# Designing a nanobody against a retroviral aspartyl protease

The target was a retroviral aspartyl protease from Chloroflexota.

Target sequence: MGTFTVSLTVGNLETGATETVNALVDTGATYSMIPASVLERIGITPTRSRRLRIASGERVERQTALAFFETEGYEGEARVVFGPEGLYLLGATALEDMLLVVDPVSKRLVPEESLLT

Starting nanobody, numbered sequentially along the chain: QVQLQESGGGLVQPGGSLRLSCAASGDFSSSFAMGWYRQAPGHQRELVAVKNSDGITHYTESVKGRFTISRDNARKMVYLQMNSLKPEDTAVYYCNANNRLRRGRRVRFRPYWGQGTQVTVSS

Predicted starting complex, target first:
Amino acid sequence: MGTFTVSLTVGNLETGATETVNALVDTGATYSMIPASVLERIGITPTRSRRLRIASGERVERQTALAFFETEGYEGEARVVFGPEGLYLLGATALEDMLLVVDPVSKRLVPEESLLT
Amino acid sequence: QVQLQESGGGLVQPGGSLRLSCAASGDFSSSFAMGWYRQAPGHQRELVAVKNSDGITHYTESVKGRFTISRDNARKMVYLQMNSLKPEDTAVYYCNANNRLRRGRRVRFRPYWGQGTQVTVSS
């Protein structure tokens, strides 16, 4: 399910500064995760910490902020986790706010409305 | 439609200065966030500086203290003063305008880009 990447624009809601990355679509992740360096380059600063469970089962505290997300002309606002270098995840809350779902047959993002037909 | 036209690029020696200008026309307004991005060969376009309509600025770390973004809303101009230039500043510099558009309860950014101006820092 989370085996494909998309071009994802991440933006600073206050200034409009953006950066575009390739992100792995991961519906198993509640929050999107973008390297802290990318978020800092566009001036996004942490506003709230969250306790998250990582793959080892350990609970860790990570910094987060609200950010703008856009992919394929669909856009939303969602919380993003300041992550390690090399890890780019587009998670469930961003997809939900963009009104996008994964089409598992074509392995692409589609509008939520198209799945109702 | 918004049109953006950059000028002021060129060849300069390390330690030198340049001032880039961006003239905006069309449906441009003071509510736009204005910015400068740059792209070196083989690299992704990166933010250099941004200034939103409320005057909030942000600079990428590598240019802090050396570059200054400013805007003249009456003349529809945006400037980038570049001091203490280094070879790693060599890139095509693009002017950017972002308009926050409301579509129902959602906010979207609608970016406009200029054509770019080359800055080359070489001895």

All structures and binding outcomes here are computed predictions, with no affinity measurements behind them.

## Round 1: N98->D

N98->D left the nanobody a weaker predicted binder. In CDR3, N98 had hydrogen-bonded to the backbone of target G16, whereas the aspartate variant could not be placed reliably on the target. Exchanging an amide that donates hydrogen bonds for a negative charge may have spoiled that pairing. The starting design remained the incumbent.

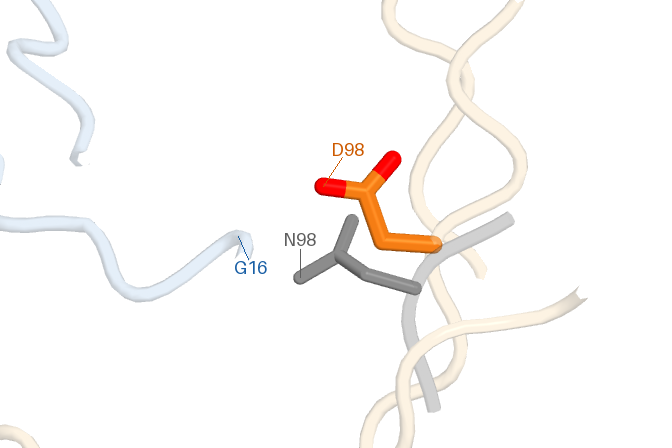
N98->D beside target G16, with the old side chain gray, the new one orange and target residues blue. Dashes in these pictures mark polar contacts in a single prediction; the text counts only contacts that most of the models share.

## Round 2: R105->G

For the R105->G variant, binding was expected to be stronger than the incumbent's, and the edit was kept. This CDR3 arginine had no consistent partner, and glycine only grazed target E77. Binder V107 gained contact with target L13, while binder I56 and F109 lost target E14 and N12, respectively. Glycine may have let the loop settle differently.

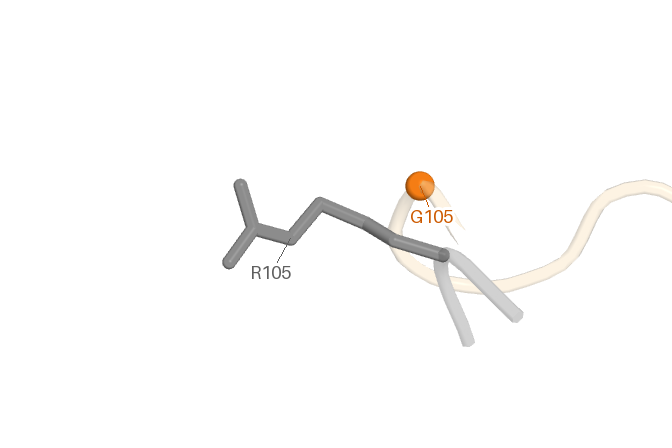
R105->G, with no target residue near enough to draw.

## Round 3: R100->F

On this prediction, R100->F made binding stronger, and it was carried forward. Arginine had hydrogen-bonded to the backbone of target L13; phenylalanine lay against target L13, G16 and F68. Binder F109 shifted from target G16 to T18, and binder I56 regained target E14. Covering the nonpolar patch with a ring was apparently worth more than the hydrogen bond.

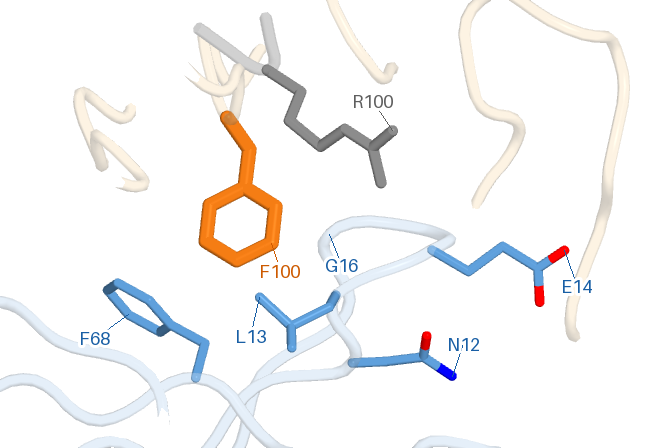
R100->F among target N12, L13, E14, G16 and F68.

## Round 4: F109->R

With F109->R, the predicted interaction was essentially undisturbed, and the incumbent stayed. Like phenylalanine, arginine rested against target T18 and F68 and kept a backbone hydrogen bond to target E75. Its long hydrocarbon stem could plausibly stand in for the ring at this CDR3 position.

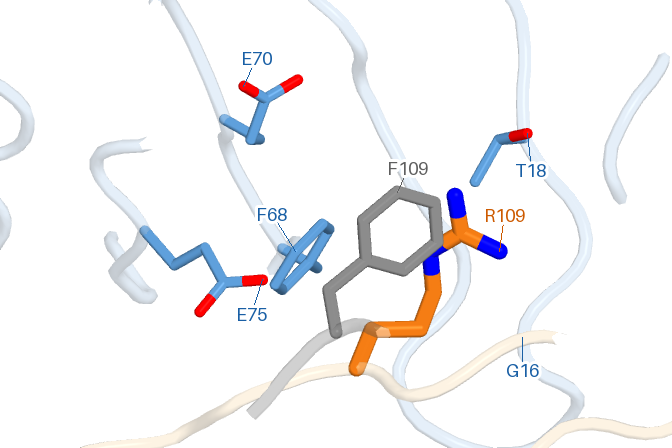
F109->R near target G16, T18, F68, E70 and E75.

## Round 5: F100->R and V107->T

F100->R with V107->T left a weaker predicted binder, and neither was kept. Position 100 gave up the nonpolar patch for its former hydrogen bond to target L13. Also in CDR3, V107 had leaned on target F68 and G76, whereas threonine hydrogen-bonded to target E77. Reversing round 3 probably hurt, but threonine's share could not be separated.

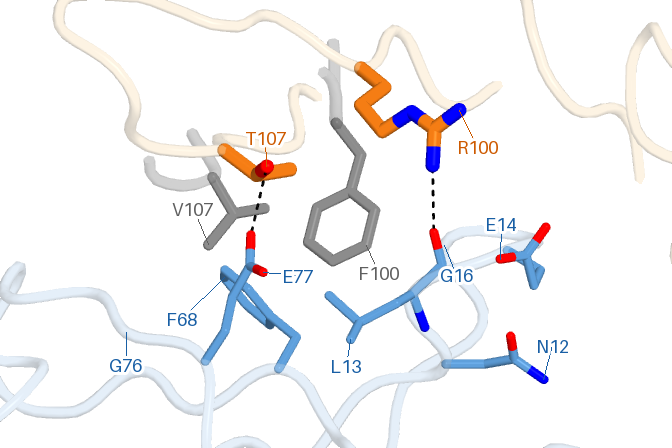
V107->T and F100->R near target L13, G16, F68, G76 and E77.

## Round 6: R102->Y and F109->R

For R102->Y with F109->R, binding was expected to be on par with the incumbent's, which was retained. CDR3 position 102 exchanged a salt bridge with target E77 for a hydrogen bond. R109 still touched target T18 and F68 but lacked the backbone bond to E75, while binder R106 gained a salt bridge to target D97. Since F109->R alone had been neutral, the charge at 102 seemed dispensable.

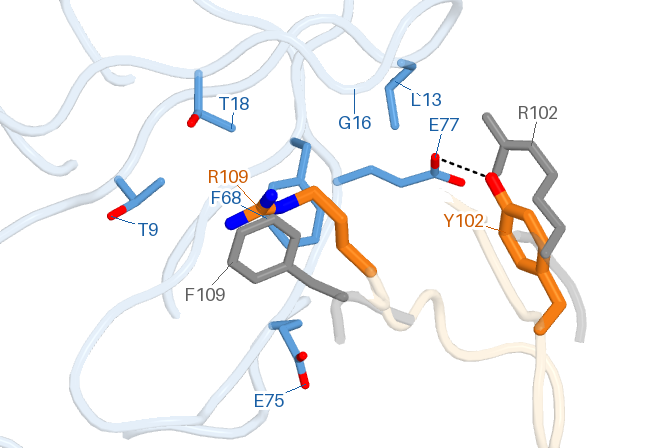
F109->R and R102->Y near target T18, F68, E75 and E77.

## Round 7: I56->T

On this prediction, I56->T made binding much weaker, and it was discarded. The CDR2 isoleucine had rested against target E14; with the smaller, more polar threonine, no dependable binding arrangement emerged. That contact had vanished harmlessly in other variants, so its loss alone did not explain the result.

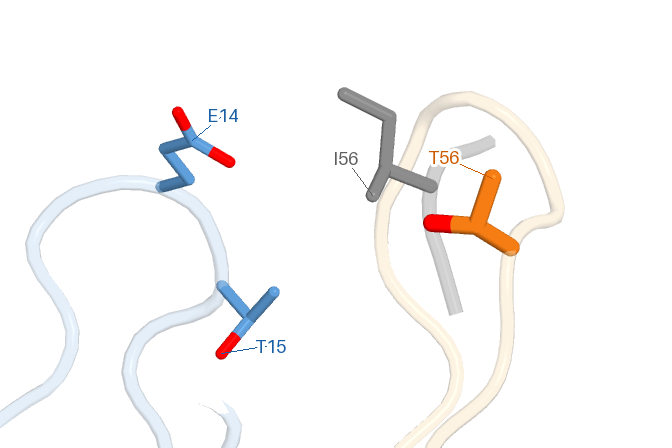
I56->T beside target E14 and T15.

## Round 8: A33->P

With A33->P in CDR1, the modelled interaction was about as strong as before. Alanine had only brushed target T15, and proline made fuller contact. The added surface evidently counted for little, and the incumbent kept alanine.

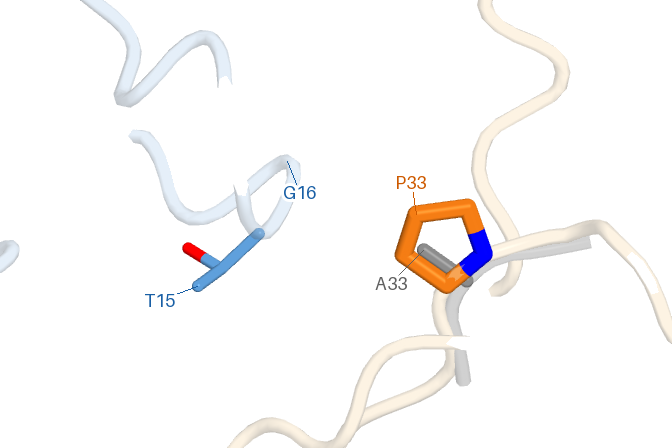
A33->P beside target T15 and G16.

## Round 9: N52->G

N52->G left a far weaker predicted binder and was rejected. In CDR2, N52 had hydrogen-bonded to the backbone of target E14. Glycine made no lasting contact, and binder I56 also lost its hold on E14. The asparagine probably anchored CDR2 to this target loop.

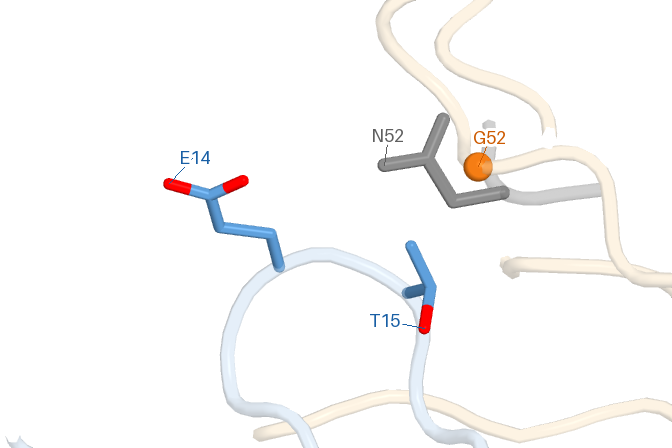
N52->G beside target E14 and T15.

## Round 10: V107->W and F109->H

For V107->W with F109->H, binding was expected to be weaker than the incumbent's, so both were dropped. Tryptophan kept target F68, lost G76, reached L13 and E77, and hydrogen-bonded to E77. Histidine retained target F68 but lost T18 and the backbone bond to E75. Either crowding at 107 or poorer coverage at 109 could have been responsible.

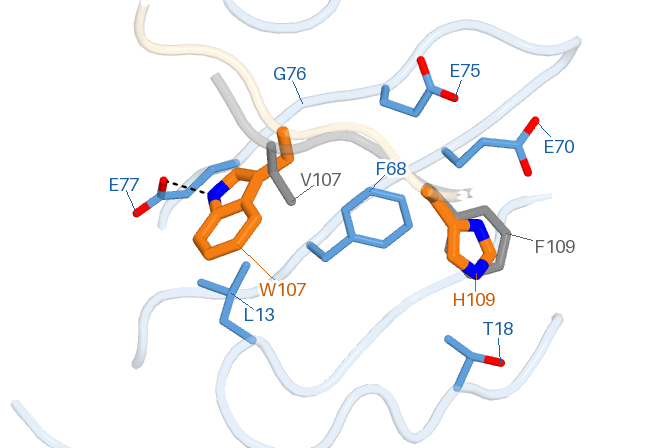
V107->W and F109->H near target L13, T18, F68, E75, G76 and E77.

## Round 11: F100->R and F109->L

On this prediction, F100->R with F109->L made binding weaker, and the incumbent stood. R100 again offered only its hydrogen bond to target L13. L109 touched target G16 and F68 but lost T18 and E75, and binder V107 slipped off target F68. A new salt bridge from binder R106 to target D97 apparently could not offset the thinner nonpolar cover.

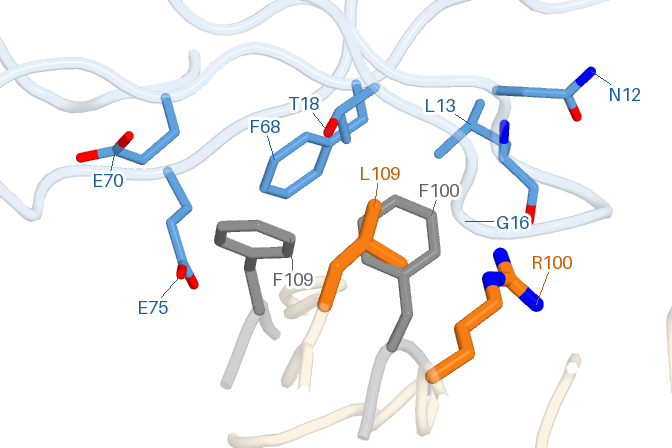
F109->L and F100->R near target L13, G16, T18, F68 and E75.

## Round 12: F100->W and V107->F

Due to F100->W and V107->F together, the predicted interaction was undermined, and neither was adopted. Tryptophan held target G16 and F68 but lost L13. Phenylalanine at 107 gave up valine's contacts with target F68 and G76 and merely skimmed E75. Both larger side chains covered less of the patch, suggesting that shape mattered more than bulk.

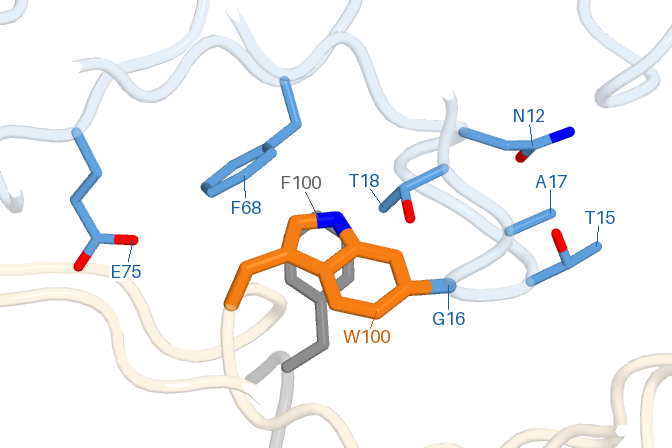
F100->W near target N12, G16, T18 and F68.

## Round 13: N99->R and R103->T

N99->R with R103->T left a stronger predicted binder, which became the incumbent. Neither CDR3 position engaged the target consistently, before or after, although binder F109 regained target G16. An indirect effect on loop shape was possible, but the contacts did not identify a cause or favor either edit.

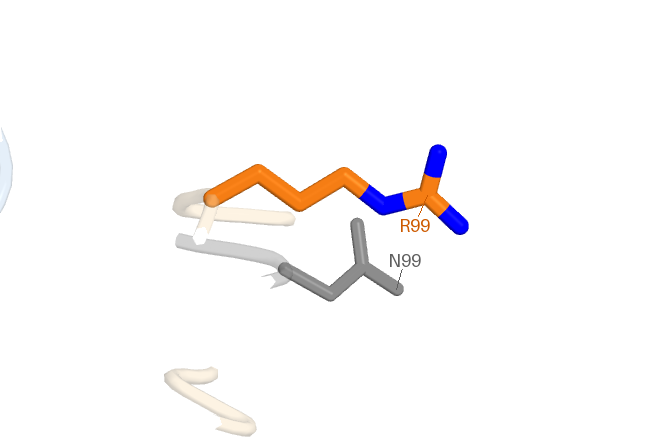
N99->R, with no target residue within drawing range.

## Round 14: N52->D and N98->R

For N52->D with N98->R, binding was expected to be far weaker than the incumbent's, and the pair was discarded. N52 had bonded to the backbone of target E14, and N98 had lain against target G16; the variant had no reliable docking position. Aspartate may have been repelled by E14, or arginine may have fitted poorly. Both asparagines had already proved sensitive to separate edits.

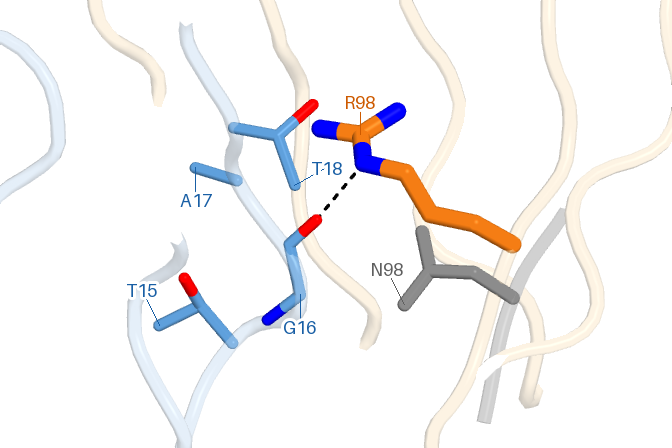
N98->R beside target T15, G16, A17 and T18.

## Round 15: F100->R and F109->L

On this prediction, F100->R with F109->L made binding much weaker than the updated incumbent's, which stayed. Together the phenylalanines had covered target N12, L13, G16, T18 and F68. Without them, no convincing complex was modelled. The penalty exceeded that of the same edits in round 11, suggesting that their cost depended on the surrounding loop.

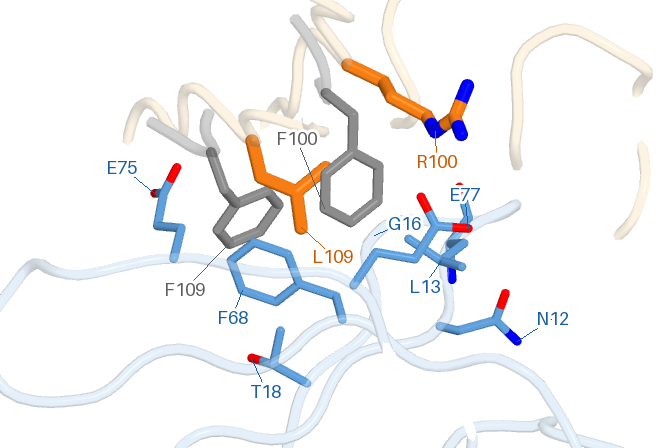
F109->L and F100->R among target N12, L13, G16, T18 and F68.

## Round 16: R102->Y and V107->I

Due to R102->Y and V107->I, the predicted interaction was reinforced, and both were carried forward. Tyrosine again replaced the salt bridge to target E77 with a hydrogen bond. Isoleucine preserved valine's contacts with target F68 and G76 and extended to E75, while binder I56 lost target E14. Round 6 hinted that isoleucine's extra carbon supplied the gain, but that edit was never tested alone.

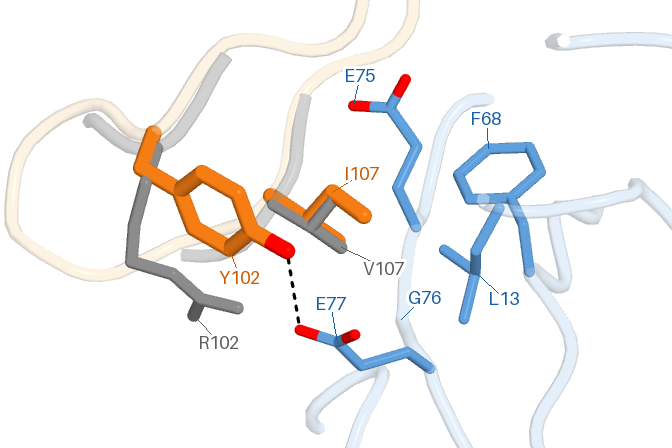
V107->I and R102->Y near target F68, E75, G76 and E77.

## Round 17: A33->K and F109->L

A33->K with F109->L left a far weaker predicted binder, and both were rejected. The nanobody bound in a different orientation. Lysine formed a salt bridge with target E70, where alanine had brushed T15. Leucine kept the backbone bond to target E75 but lay against E70 and G73 instead of G16, T18 and F68. The new charge pair apparently did not compensate for leaving that surface.

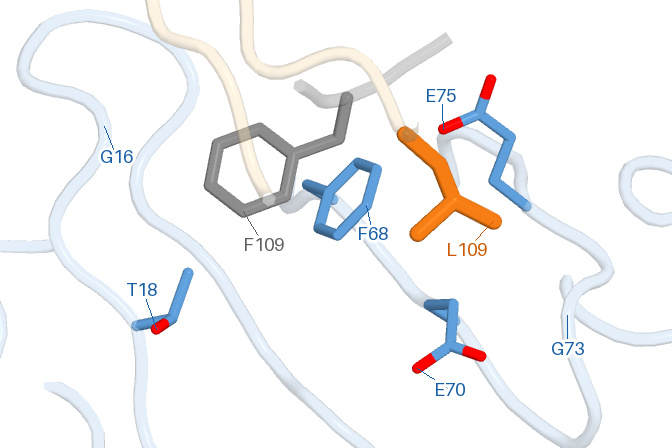
F109->L with target G16, T18, F68, E70, G73 and E75.

## Round 18: F100->L and F109->L

For F100->L with F109->L, binding was expected to be weaker than the incumbent's, and the phenylalanines stayed. L100 reached only target L13, losing N12, G16 and F68. L109 kept target F68 and the backbone bond to E75 but lost G16 and T18. Although nonpolar, the leucines seemed too small to cover the patch.

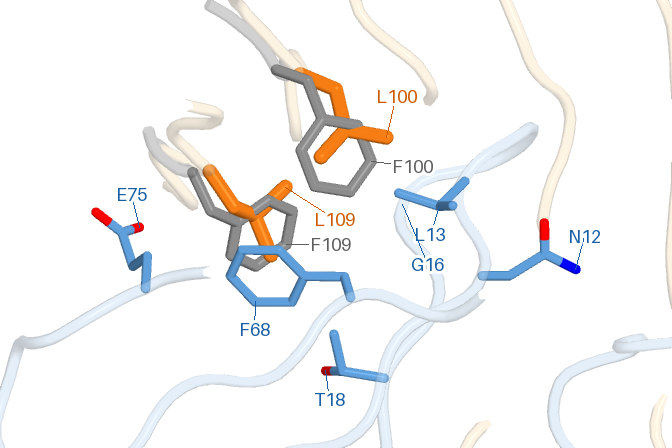
F109->L and F100->L among target N12, L13, G16, T18 and F68.

## Round 19: I107->P and R110->L

On this prediction, I107->P with R110->L made binding weaker, and neither was kept. Proline retained target F68 and G76 but traded E75 for E77. R110 had only grazed target E75, and leucine found no regular partner. Binder R108 lost its salt bridge to E75, and binder F100 lost target N12. Either edit could have displaced this stretch of CDR3.

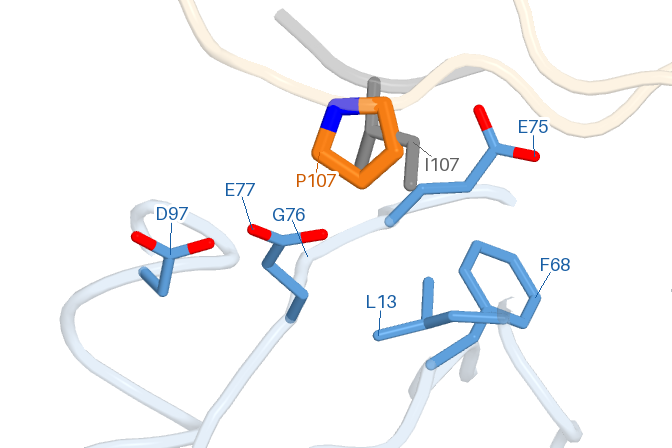
I107->P near target L13, F68, E75, G76 and E77.

## What the target wants from a binder

The best design came from round 16 and carried N99->R, R100->F, R102->Y, R103->T, R105->G and V107->I. It was predicted to bind far more strongly than the starting nanobody, through a confidently modelled interface.

Final sequence: QVQLQESGGGLVQPGGSLRLSCAASGDFSSSFAMGWYRQAPGHQRELVAVKNSDGITHYTESVKGRFTISRDNARKMVYLQMNSLKPEDTAVYYCNANRFLYTGGRIRFRPYWGQGTQVTVSS

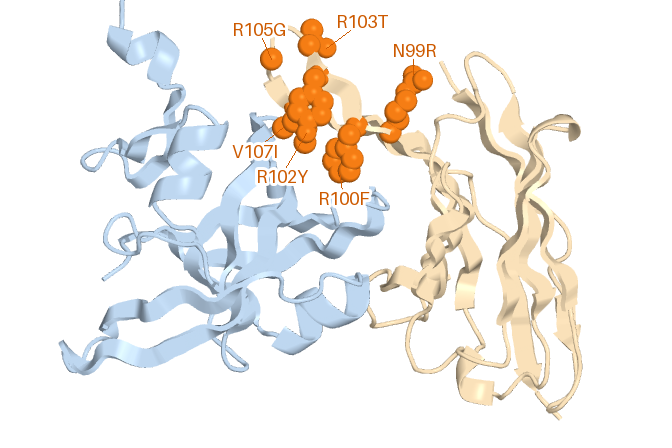
The final complex, with the target pale blue, the binder pale orange and side chains that differ from the start as orange spheres.

The predictions favored close nonpolar coverage of target F68 and the neighboring L13 and G16. In the binder, this meant phenylalanine at 100, a medium-sized branched side chain such as isoleucine at 107, and phenylalanine at 109, where arginine was also tolerated.

They also favored neutral amides at binder positions 52 and 98, which hydrogen-bonded to the backbone of target E14 and T15, respectively, and isoleucine over threonine at 56. Around this core, binder Y102 hydrogen-bonded to target E77, R108 paired with target E75, and R106 bonded to the backbone of target D97. Binder Y37, L47, V50 and H58 contacted target T18, A17, T15 and R41 to G43, respectively, but were never varied.

The predictions argued against removing the amide at 52 or charging position 98. Leucine or histidine at 109, large rings at 107, and leucine or tryptophan at 100 all appeared in weaker predicted binders, though only in paired edits. Despite the target's acidic residues, new salt bridges did not make up for lost cover around its F68.